The target was a type II toxin-antitoxin system PemK/MazF family toxin from Verrucomicrobiota.

Target sequence: MTSRGPRWPSRRLRFGTTPKMPSTTNYNRGDVVLVPFPFTDLTTSKQRPALVVSADNYNATRRDVVVVAITSQLPAVIAADEYEIGAPDLAACGLPKSSLVKLSKVVTLHQQLVVKRMGRMPAATLAQIPAQLREFFS

Starting binder, a 92-residue minibinder: EIDYDNEILFINVEGEDDDGKTKYVTFFFKDGKLISAWDLDTDEPFSEEVRENPKEWLKKKGIKNVKVIGVDPSLSPKKAKILEKKFLKLLQ

Computed backbone of the complex, before any changes:
Amino acid sequence: MTSRGPRWPSRRLRFGTTPKMPSTTNYNRGDVVLVPFPFTDLTTSKQRPALVVSADNYNATRRDVVVVAITSQLPAVIAADEYEIGAPDLAACGLPKSSLVKLSKVVTLHQQLVVKRMGRMPAATLAQIPAQLREFFS
Amino acid sequence: EIDYDNEILFINVEGEDDDGKTKYVTFFFKDGKLISAWDLDTDEPFSEEVRENPKEWLKKKGIKNVKVIGVDPSLSPKKAKILEKKFLKLLQ
């Protein structure tokens, strides 16, 4: 592994500026991405898939993205704040096996920290996620 | 839009351990060359040692009977087949 810690270019955040730059990777709500982990545990540098839940206009105009974690470890009982990505959606998501979206594991991170876009959750399946997020925060 | 010029691409594979339990590995490529692997079930970081000899790396992990079960969905079907063939050749 050659890539290294948080060495940032000298970029200045500018109000009202929408950088559109040499990266052609544009994240959209529903993208399945590989991100640094743990974002809830300070001691390891693993990588984990995550689902982009921030709105498309946010992702297009800001430098951050909001994601929820995905794990391949399925519990015996799927909780109300969890959603299973099953066999029909795996190829589109870029995932090799059924996985679990953990809606409680919400993270905001800089878009440049995204390691790889793995795929995209199909629209019909994605439509269920905003309702579950809303319910979780009610 | 797909940015294949700078893109890390991947292939998802399925195999079996000695007990017949299904195992999953993701292999990553850049510029058409294998650069690392990732074990989905353990969230383990990329293993650059796989680049030297992916067949032997799979054996050390106890993974056999490997088959491709998915290719990076950002690729056209033609490019996906090309990447898949390159990967399978590495396992000969």
């Amino acid at each position: 592994m050659t890539s290294r810690g948080p060495r940032w270019p000298s970029r200045r955040l500018r109000f009202g500026t929408t950088p559109k730059m040499p990266s052609t990777t544009n994240y959209n709500r529903g993208d399945v991405v590989l991100v640094p982990f743990p974002f809830t545990d300070l001691t390891t540098s693993k990588q984990r898939p995550a689902l982009v839940v921030s709105a498309d206009n946010y992702n297009a105009t800001r430098r951050d993205v909001v994601v929820v974690a995905i794990t391949s470890q399925l519990p015996a009982v799927i909780a109300a704040d969890e959603y299973e990505i099953g066999a029909p959606d795996l190829a589109a998501c870029g995932l090799p096996k059924s996985s679990l979206v953990k809606l409680s594991k919400v993270v905001t991170l800089h878009q440049q920290l995204v390691v790889k876009r793995m795929g995209r959750m199909p629209a019909a399946t994605l439509a269920q996620i905003p309702a579950q997020l809303r319910e979780f925060f009610s | 839009e797909i940015d294949y010029d700078n893109e890390i691409l991947f292939i998802n594979v399925e195999g079996e351990d000695d007990d017949g339990k299904t195992k999953y590995v993701t292999f990553f490529f850049k510029d058409g060359k294998l650069i690392s692997a990732w074990d989905l079930d353990t969230d383990e970081p990329f293993s650059e040692e796989v680049r030297e000899n992916p067949k032997e790396w799979l054996k050390k992990k106890g993974i056999k009977n490997v088959k491709v079960i998915g290719v990076d969905p950002s690729l056209s079907p033609k490019k996906a087949k090309i990447l898949e063939k390159k990967f399978l050749k590495l396992l000969q």

All structures and binding outcomes below were predicted by computation, not measured.

## Trial 1: E7Q

Upon E7Q, the complex was predicted to form about as readily as before. The binder's loop residue Glu7 had made a salt bridge with target Lys116, which the uncharged glutamine only grazed, while binder Asp43 gained packing against target Arg48. The salt bridge appeared dispensable, and the starting design remained the running best.

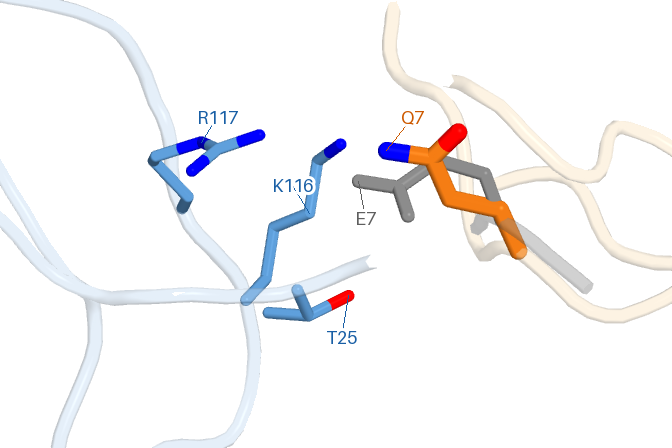
E7Q near target Thr25, Lys116 and Arg117, with the old side chain in gray, the new one in orange and target residues in blue. Only one of the repeated predictions is pictured each time, with dashes for its possible hydrogen bonds; the text counts only contacts that most of the models share.

## Trial 2: E1D, Y24I, D41E

With E1D, Y24I and D41E, the predicted binding outlook was strongly negative. Binder Tyr24, in strand 2, had packed against target Pro96 and Lys97, and the loop residue Asp41 had paired with that same lysine. Binder Glu1 had been peripheral. The variant could not be placed reliably on the target, possibly because both partners of Lys97 changed at once, and it was discarded.

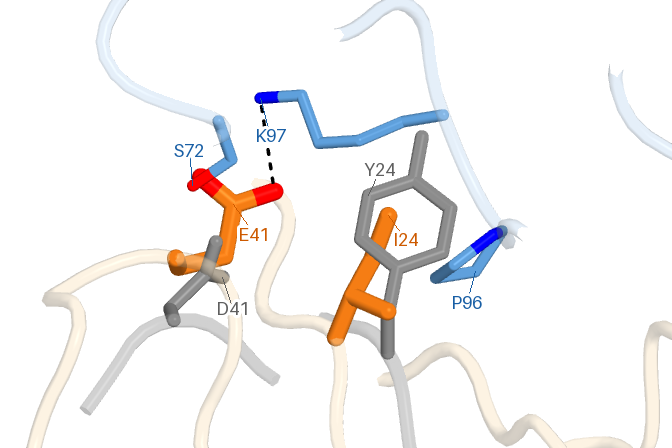
D41E and Y24I beside target Ser72, Pro96 and Lys97.

## Trial 3: L9W, F28I, P73E

Applied together, L9W, F28I and P73E were predicted to be highly detrimental to binding. Binder Phe28, in strand 2, had rested on target Leu34, whereas Leu9 and Pro73 had only skimmed the surface. No dependable binding arrangement emerged, and the edits were dropped. Lost aromatic packing or a charge near the target's nonpolar Ala91, Ala92 and Met118 could have been responsible.

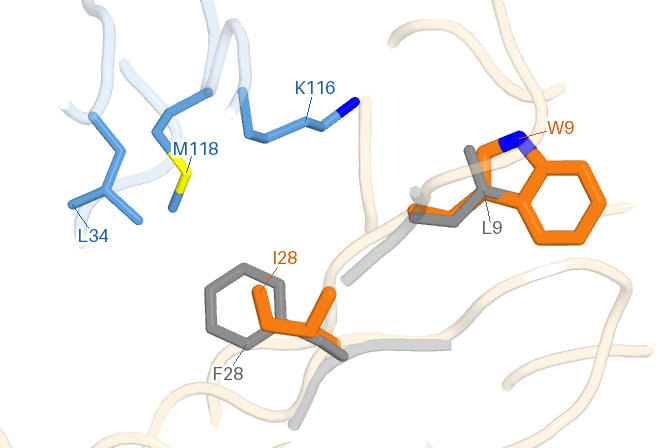
F28I and L9W near target Leu34, Lys116 and Met118, with the variant overlaid on the earlier design's pose.

## Trial 4: D41H, D43E, E44F

Upon D41H, D43E and E44F, the modelled complex formed far less readily. Binder Asp41 and Asp43 had made salt bridges with target Lys97 and Arg48, respectively, while Glu44 had no stable contact. The edits removed two negative charges from a stretch facing basic target residues, a plausible but unisolated cause. The variant lacked a credible pose and was rejected.

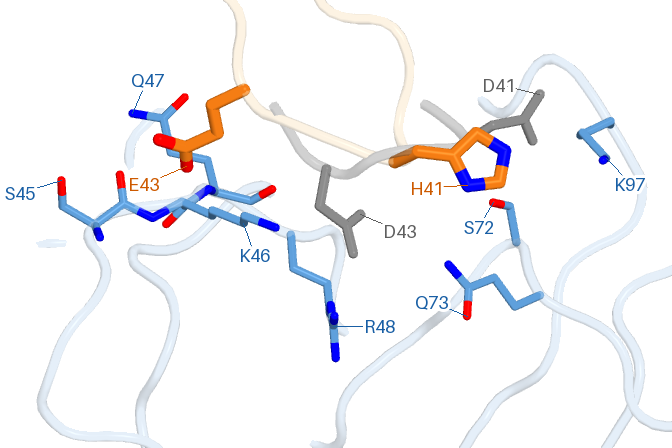
D43E and D41H near target Lys46, Arg48, Ser72 and Lys97, with the variant overlaid on the earlier design's pose.

## Trial 5: Y24L

For Y24L, the computed binding outlook was strongly negative. With this edit alone, the binder no longer had a well-defined position on the target. Tyrosine's flat ring can stack against proline and the aliphatic part of lysine, so it probably covered target Pro96 and Lys97 better than the smaller, branched leucine could. Tyr24 was retained.

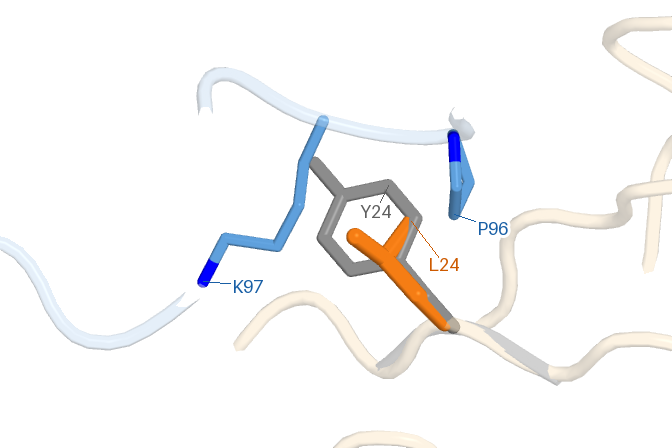
Y24L beside target Pro96 and Lys97, with the variant overlaid on the earlier design's pose.

## Trial 6: D41A, P73W

The pair D41A and P73W was predicted to be highly detrimental to binding. Alanine could not reproduce the salt bridge from binder Asp41 to target Lys97, and tryptophan added bulk to a binder loop lying close to target Gly94 and Met118. Either could have accounted for the absence of a reliable pose. Neither edit was kept.

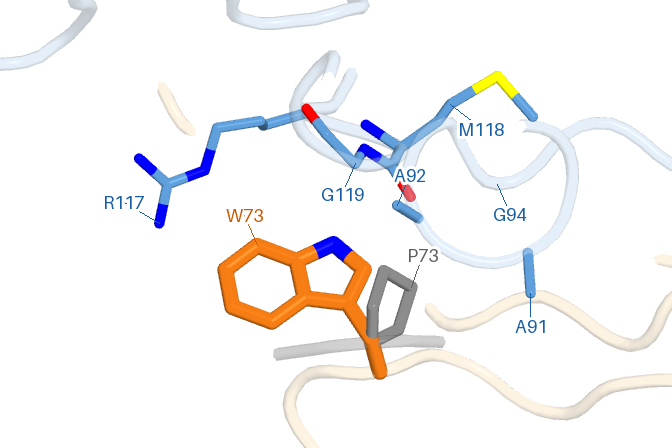
P73W near target Ala91, Ala92, Gly94 and Met118.

## Trial 7: D41R

Upon D41R, the complex was predicted to form far less readily. The edit put a positive charge where binder Asp41 had paired with target Lys97, and no convincing pose remained. Repulsion was a likely contributor, although the earlier variants carrying glutamate, histidine or alanine here, among other edits, had also fared poorly. Aspartate's short reach may have mattered along with its charge, and it was retained.

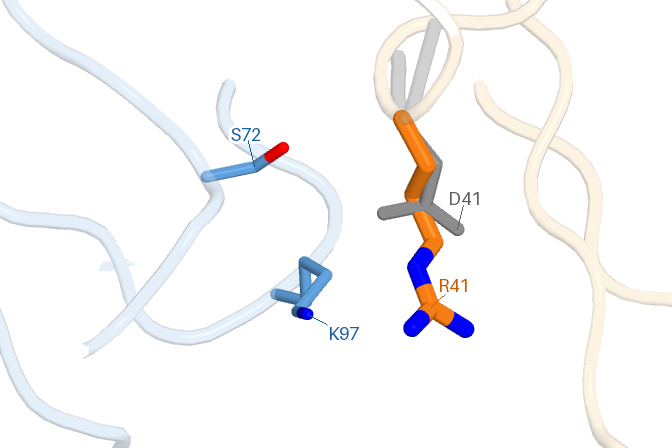
D41R beside target Ser72 and Lys97.

## Trial 8: E48R

The predicted binding outlook for E48R was neutral. Neither glutamate nor arginine at this position in the binder's helix 1 made a lasting contact with the target, which probably explained why the charge reversal was tolerated. The running best was unchanged.

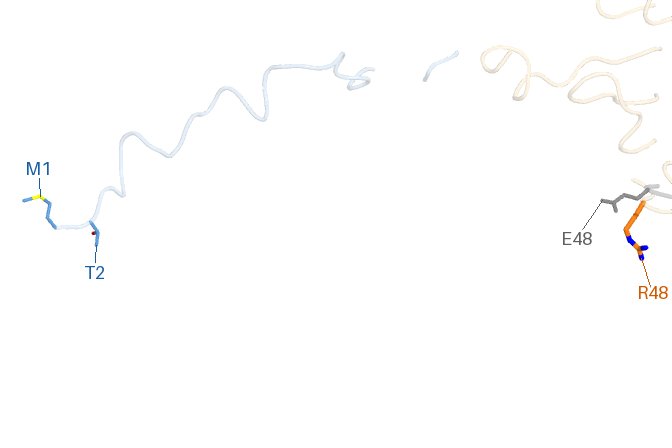
E48R with target Met1 and Thr2.

## Trial 9: T26D, D43N, S74Q

In combination, T26D, D43N and S74Q were predicted to be highly detrimental to binding. Asparagine lacked the charge through which binder Asp43 had paired with target Arg48, and T26D introduced a carboxylate near the hydrophobic target Met118. Binder Ser74 had only brushed target Lys116. With no trustworthy pose to inspect, these effects could not be separated, and the variant was set aside.

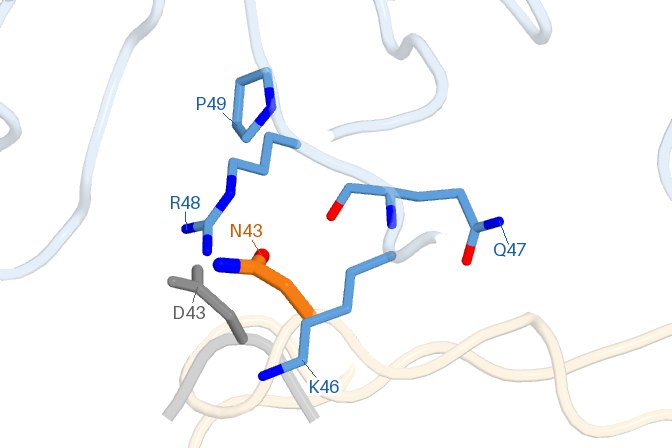
D43N near target Lys46, Gln47, Arg48 and Pro49.

## Trial 10: E1D, E7K, F10T

Upon E1D, E7K and F10T, the modelled complex formed far less readily. Binder Phe10, in strand 1, had packed against target Gly94, Lys116 and Met118, a surface that threonine was probably too small to cover. E7K also placed a like charge opposite Lys116, while binder position 1 had been marginal. The variant found no well-supported pose and was discarded.

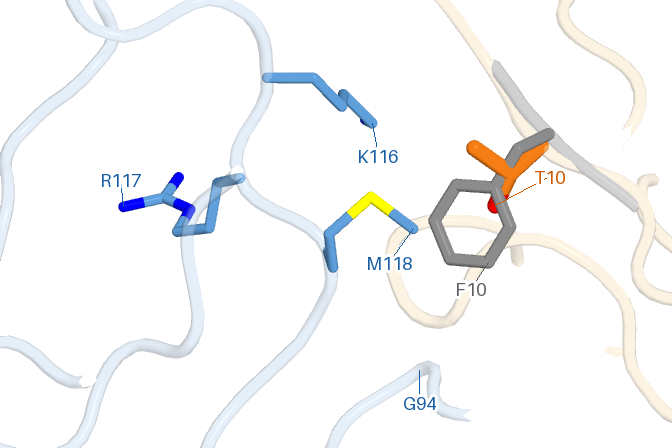
F10T near target Gly94, Lys116 and Met118, with the variant overlaid on the earlier design's pose.

## Trial 11: L40W

For L40W, the computed binding outlook was positive. The binder's loop residue Leu40 had packed against target Ser72, Pro96 and Lys97. In a shifted pose, tryptophan lay against target Pro49, Leu95 and Pro96 and preserved the backbone hydrogen bond to Ser72, while binder Trp38 gained contact with target Gln47. The broad indole ring apparently suited this nonpolar patch, and the variant became the running best.

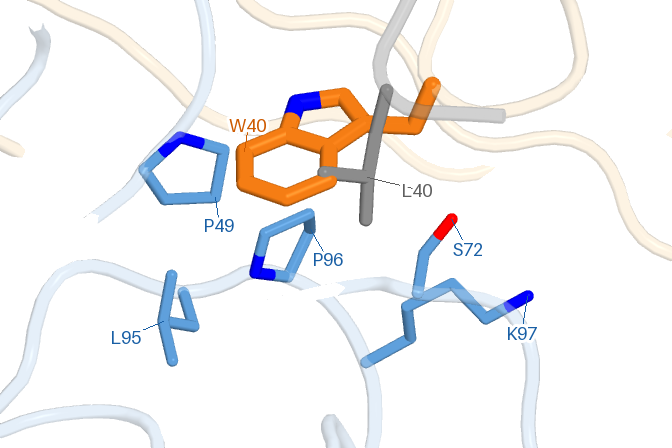
L40W among target Pro49, Ser72, Leu95, Pro96 and Lys97.

## Trial 12: W38Q, W40I

Applied to the running best, W38Q and W40I were predicted to be neutral for binding. In strand 3, binder Gln38 exchanged tryptophan's packing on target Leu34, Gln47 and Pro49 for a hydrogen bond to the Gln47 backbone. Binder Ile40 touched target Pro96 and Lys97 but lost Pro49, Leu95 and the bond to Ser72, which binder Asp41 engaged instead as the pose moved. The new polar contacts may have offset the lost packing. Both tryptophans were retained.

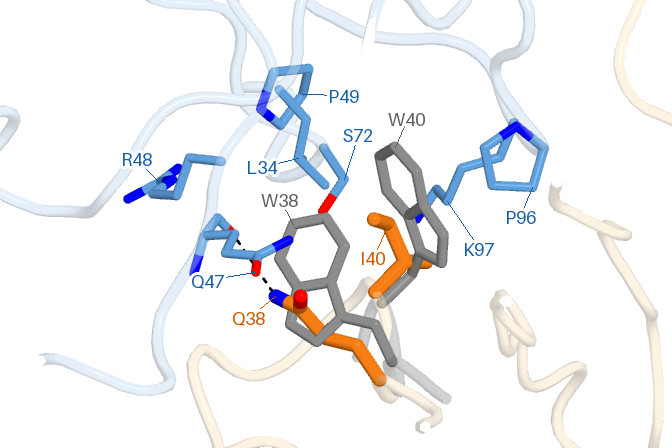
W40I and W38Q near target Leu34, Gln47, Pro49, Ser72 and Pro96.

## Trial 13: L9W, P45V

Upon L9W and P45V, the complex was predicted to form more readily. Binder Pro45, in strand 4, had scarcely reached target Ser45, whereas valine made a backbone-to-backbone hydrogen bond with it and packed against target Gln47. In the adjusted pose, binder Trp38 and Asp43 bonded to the Gln47 backbone, Trp40 packed against target Ser72, and Phe46 lost contact with Gln47.

Unlike proline, valine has a backbone NH and favors strands, which may have helped the two chains pair. Binder Trp9 made no persistent contact, but its contribution was not tested separately. Both edits entered the running best.

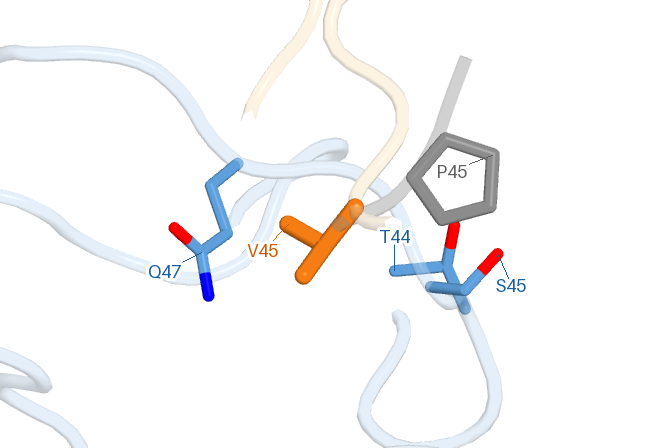
P45V beside target Thr44, Ser45 and Gln47.

## Trial 14: I8G, Y24I

With I8G and Y24I, the predicted binding outlook was negative. Although the pose moved, binder Gly8 kept the backbone hydrogen bond to target Lys116, and Ile24 still packed against target Pro96 and Lys97. The contacts therefore did not explain the decline. Glycine may have loosened strand 1, or isoleucine may have fitted less well than an aromatic ring. The edits were dropped.

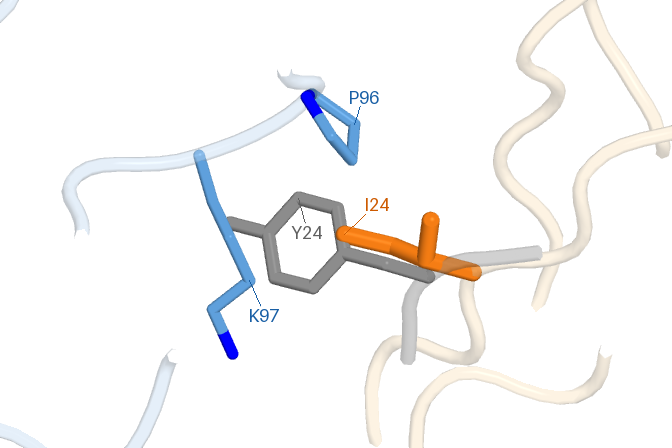
Y24I beside target Pro96 and Lys97.

## Trial 15: D5W, Y24K, P73F

Together, D5W, Y24K and P73F were predicted to be highly detrimental to binding. Lysine replaced the binder's ring beside target Pro96 and Lys97 with a potentially repulsive charge, and phenylalanine replaced the compact proline that now rested on target Gly94. Binder Asp5 had no regular contact. The variant could not be positioned with confidence and was rejected, with no single cause identified.

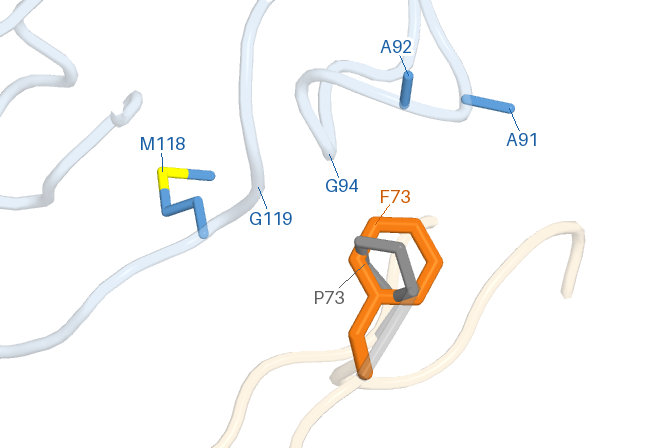
P73F near target Ala91, Ala92, Gly94 and Met118.

## Trial 16: N12Q, R51K, P73A

Upon N12Q, R51K and P73A, the modelled complex formed far less readily. Binder Gln12 preserved asparagine's hydrogen bond to the target Gly94 backbone and its packing on Pro96, and position 51 stayed clear of the target. In an altered pose, binder Ala73 engaged target Arg14 through Thr17 instead of Gly94, and binder Phe10 and Gln12 met target Phe15.

Meanwhile, Phe10 lost Gly94, and binder Trp38 and Asp43 lost their bonds to the target Gln47 backbone. The new contacts apparently did not compensate, and the running best stood.

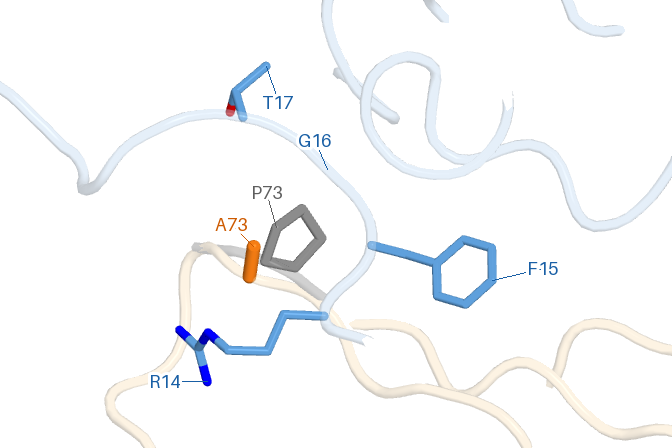
P73A near target Arg14, Phe15, Gly16 and Thr17, with the old binder overlaid on the new pose.

## Trial 17: K30F, D43E, V45W

For K30F, D43E and V45W, the computed binding outlook was positive. The pose shifted, and binder Trp45 gave up valine's bond to target Ser45 but packed against target Ser3 through Pro6, Trp8, Leu34 and Gln47, also bonding to the Gln47 backbone. Binder Phe30 reached target Pro9, where lysine had made no stable contact, and binder Phe28 and Ile35 met target Trp8. Binder Trp38 lost its contacts with Leu34 and Gln47.

Binder Glu43 kept the salt bridge with target Arg48 and exchanged the backbone bond to Gln47 for hydrogen bonds to Lys46, Thr71 and Ser72. Its longer reach and the aromatic cluster around the target's N-terminal segment may both have helped, although D43E had also been part of the poorly rated variant in trial 4. All three edits entered the running best.

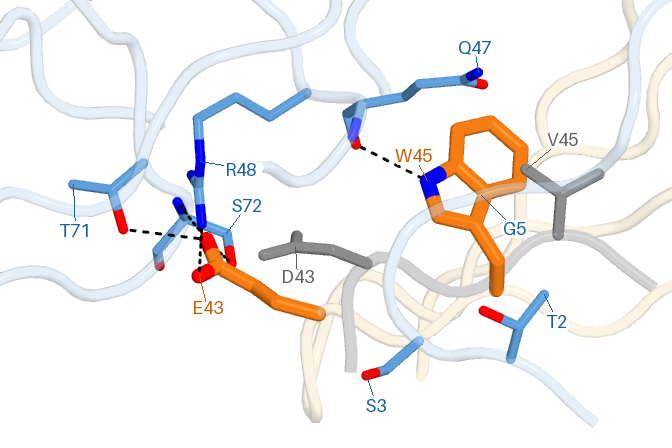
V45W and D43E near target Ser3, Gly5, Gln47, Arg48, Thr71 and Ser72.

## Trial 18: F30W, S36T, E43M

Applied to this binder, F30W, S36T and E43M were predicted to be detrimental to binding. Binder Trp30 still packed against target Pro9, and Thr36 added target Trp8 to serine's contact with Pro6. Binder Met43 kept the backbone bond to target Lys46 and touched Gln73, but lost the Arg48 salt bridge and the bonds to Thr71 and Ser72. Binder Trp45 also lost target Ser3. Removal of the carboxylate was the likeliest cause, and the edits were not kept.

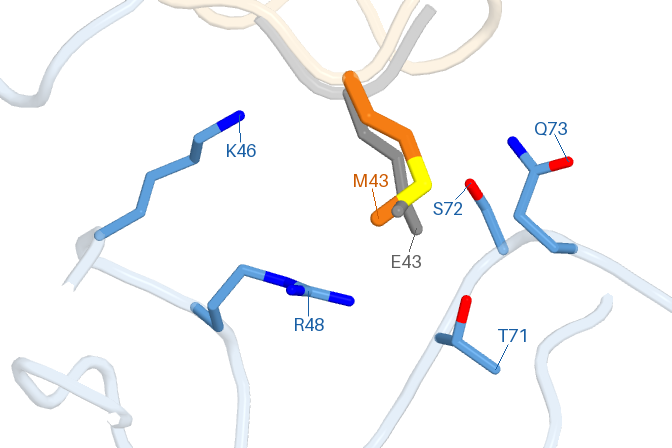
E43M near target Lys46, Arg48, Thr71, Ser72 and Gln73.

## Trial 19: E7Q

Upon E7Q, the complex was predicted to form about as readily as the running best. Binder Glu7 now made a salt bridge with target Arg11, and glutamine had no lasting contact. Binder Tyr4 gained hydrogen bonds to the backbone of target Ser10 and Arg11, and binder Asp5 paired with target Lys116, possibly compensating. The edit was not carried forward.

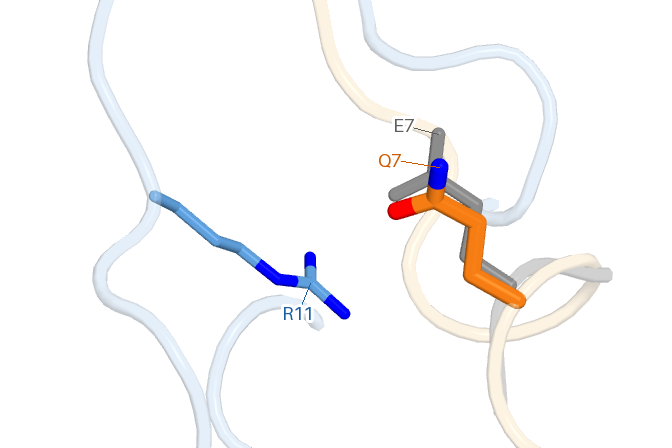
E7Q beside target Arg11.

## Final design and target preferences

The best design overall came from trial 17 and differed from the start by L9W, K30F, L40W, D43E and P45W. It was predicted to bind far better than the starting design, with a confidently modelled interface.

Final sequence: EIDYDNEIWFINVEGEDDDGKTKYVTFFFFDGKLISAWDWDTEEWFSEEVRENPKEWLKKKGIKNVKVIGVDPSLSPKKAKILEKKFLKLLQ

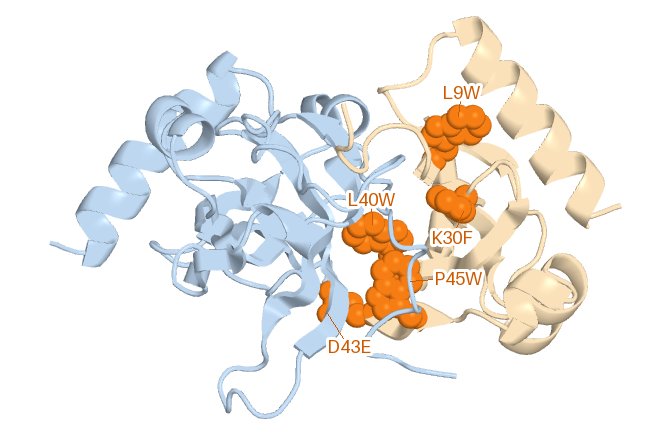
The whole final complex, with the target in pale blue, the binder in pale orange and side chains that differ from the start as orange spheres.

The predictions favored aromatic side chains over the target's nonpolar patches. Binder Tyr24 covered target Pro96 and Lys97, and every variant replacing it fared worse. Binder Trp40 lay on target Pro49, Leu95 and Pro96, improving on leucine, though isoleucine was tolerated alongside W38Q. Binder Phe10 covered target Gly94, Lys116 and Met118, while Phe28, Phe30 and Trp45 gathered around target Leu34 and the N-terminal segment, including Trp8 and Pro9. None of these last four was tested alone.

Among polar groups, the predictions favored an acidic residue at binder position 43, facing target Arg48, Thr71 and Ser72, and aspartate at 41, although substitutions there were tried only on the starting design. Hydrogen bonds involving the backbone, from binder Ile8, Asn12 and Trp40 to target Lys116, Gly94 and Ser72, were present in both the starting and final designs. Binder positions 7 and 48 tolerated the single edits tried.

The predictions disfavored smaller aliphatic residues at binder position 24 and a positive charge at 41. On the weaker evidence of combined edits, they also disfavored removing the charge at 43, shrinking Phe10 or Phe28, and replacing Pro73.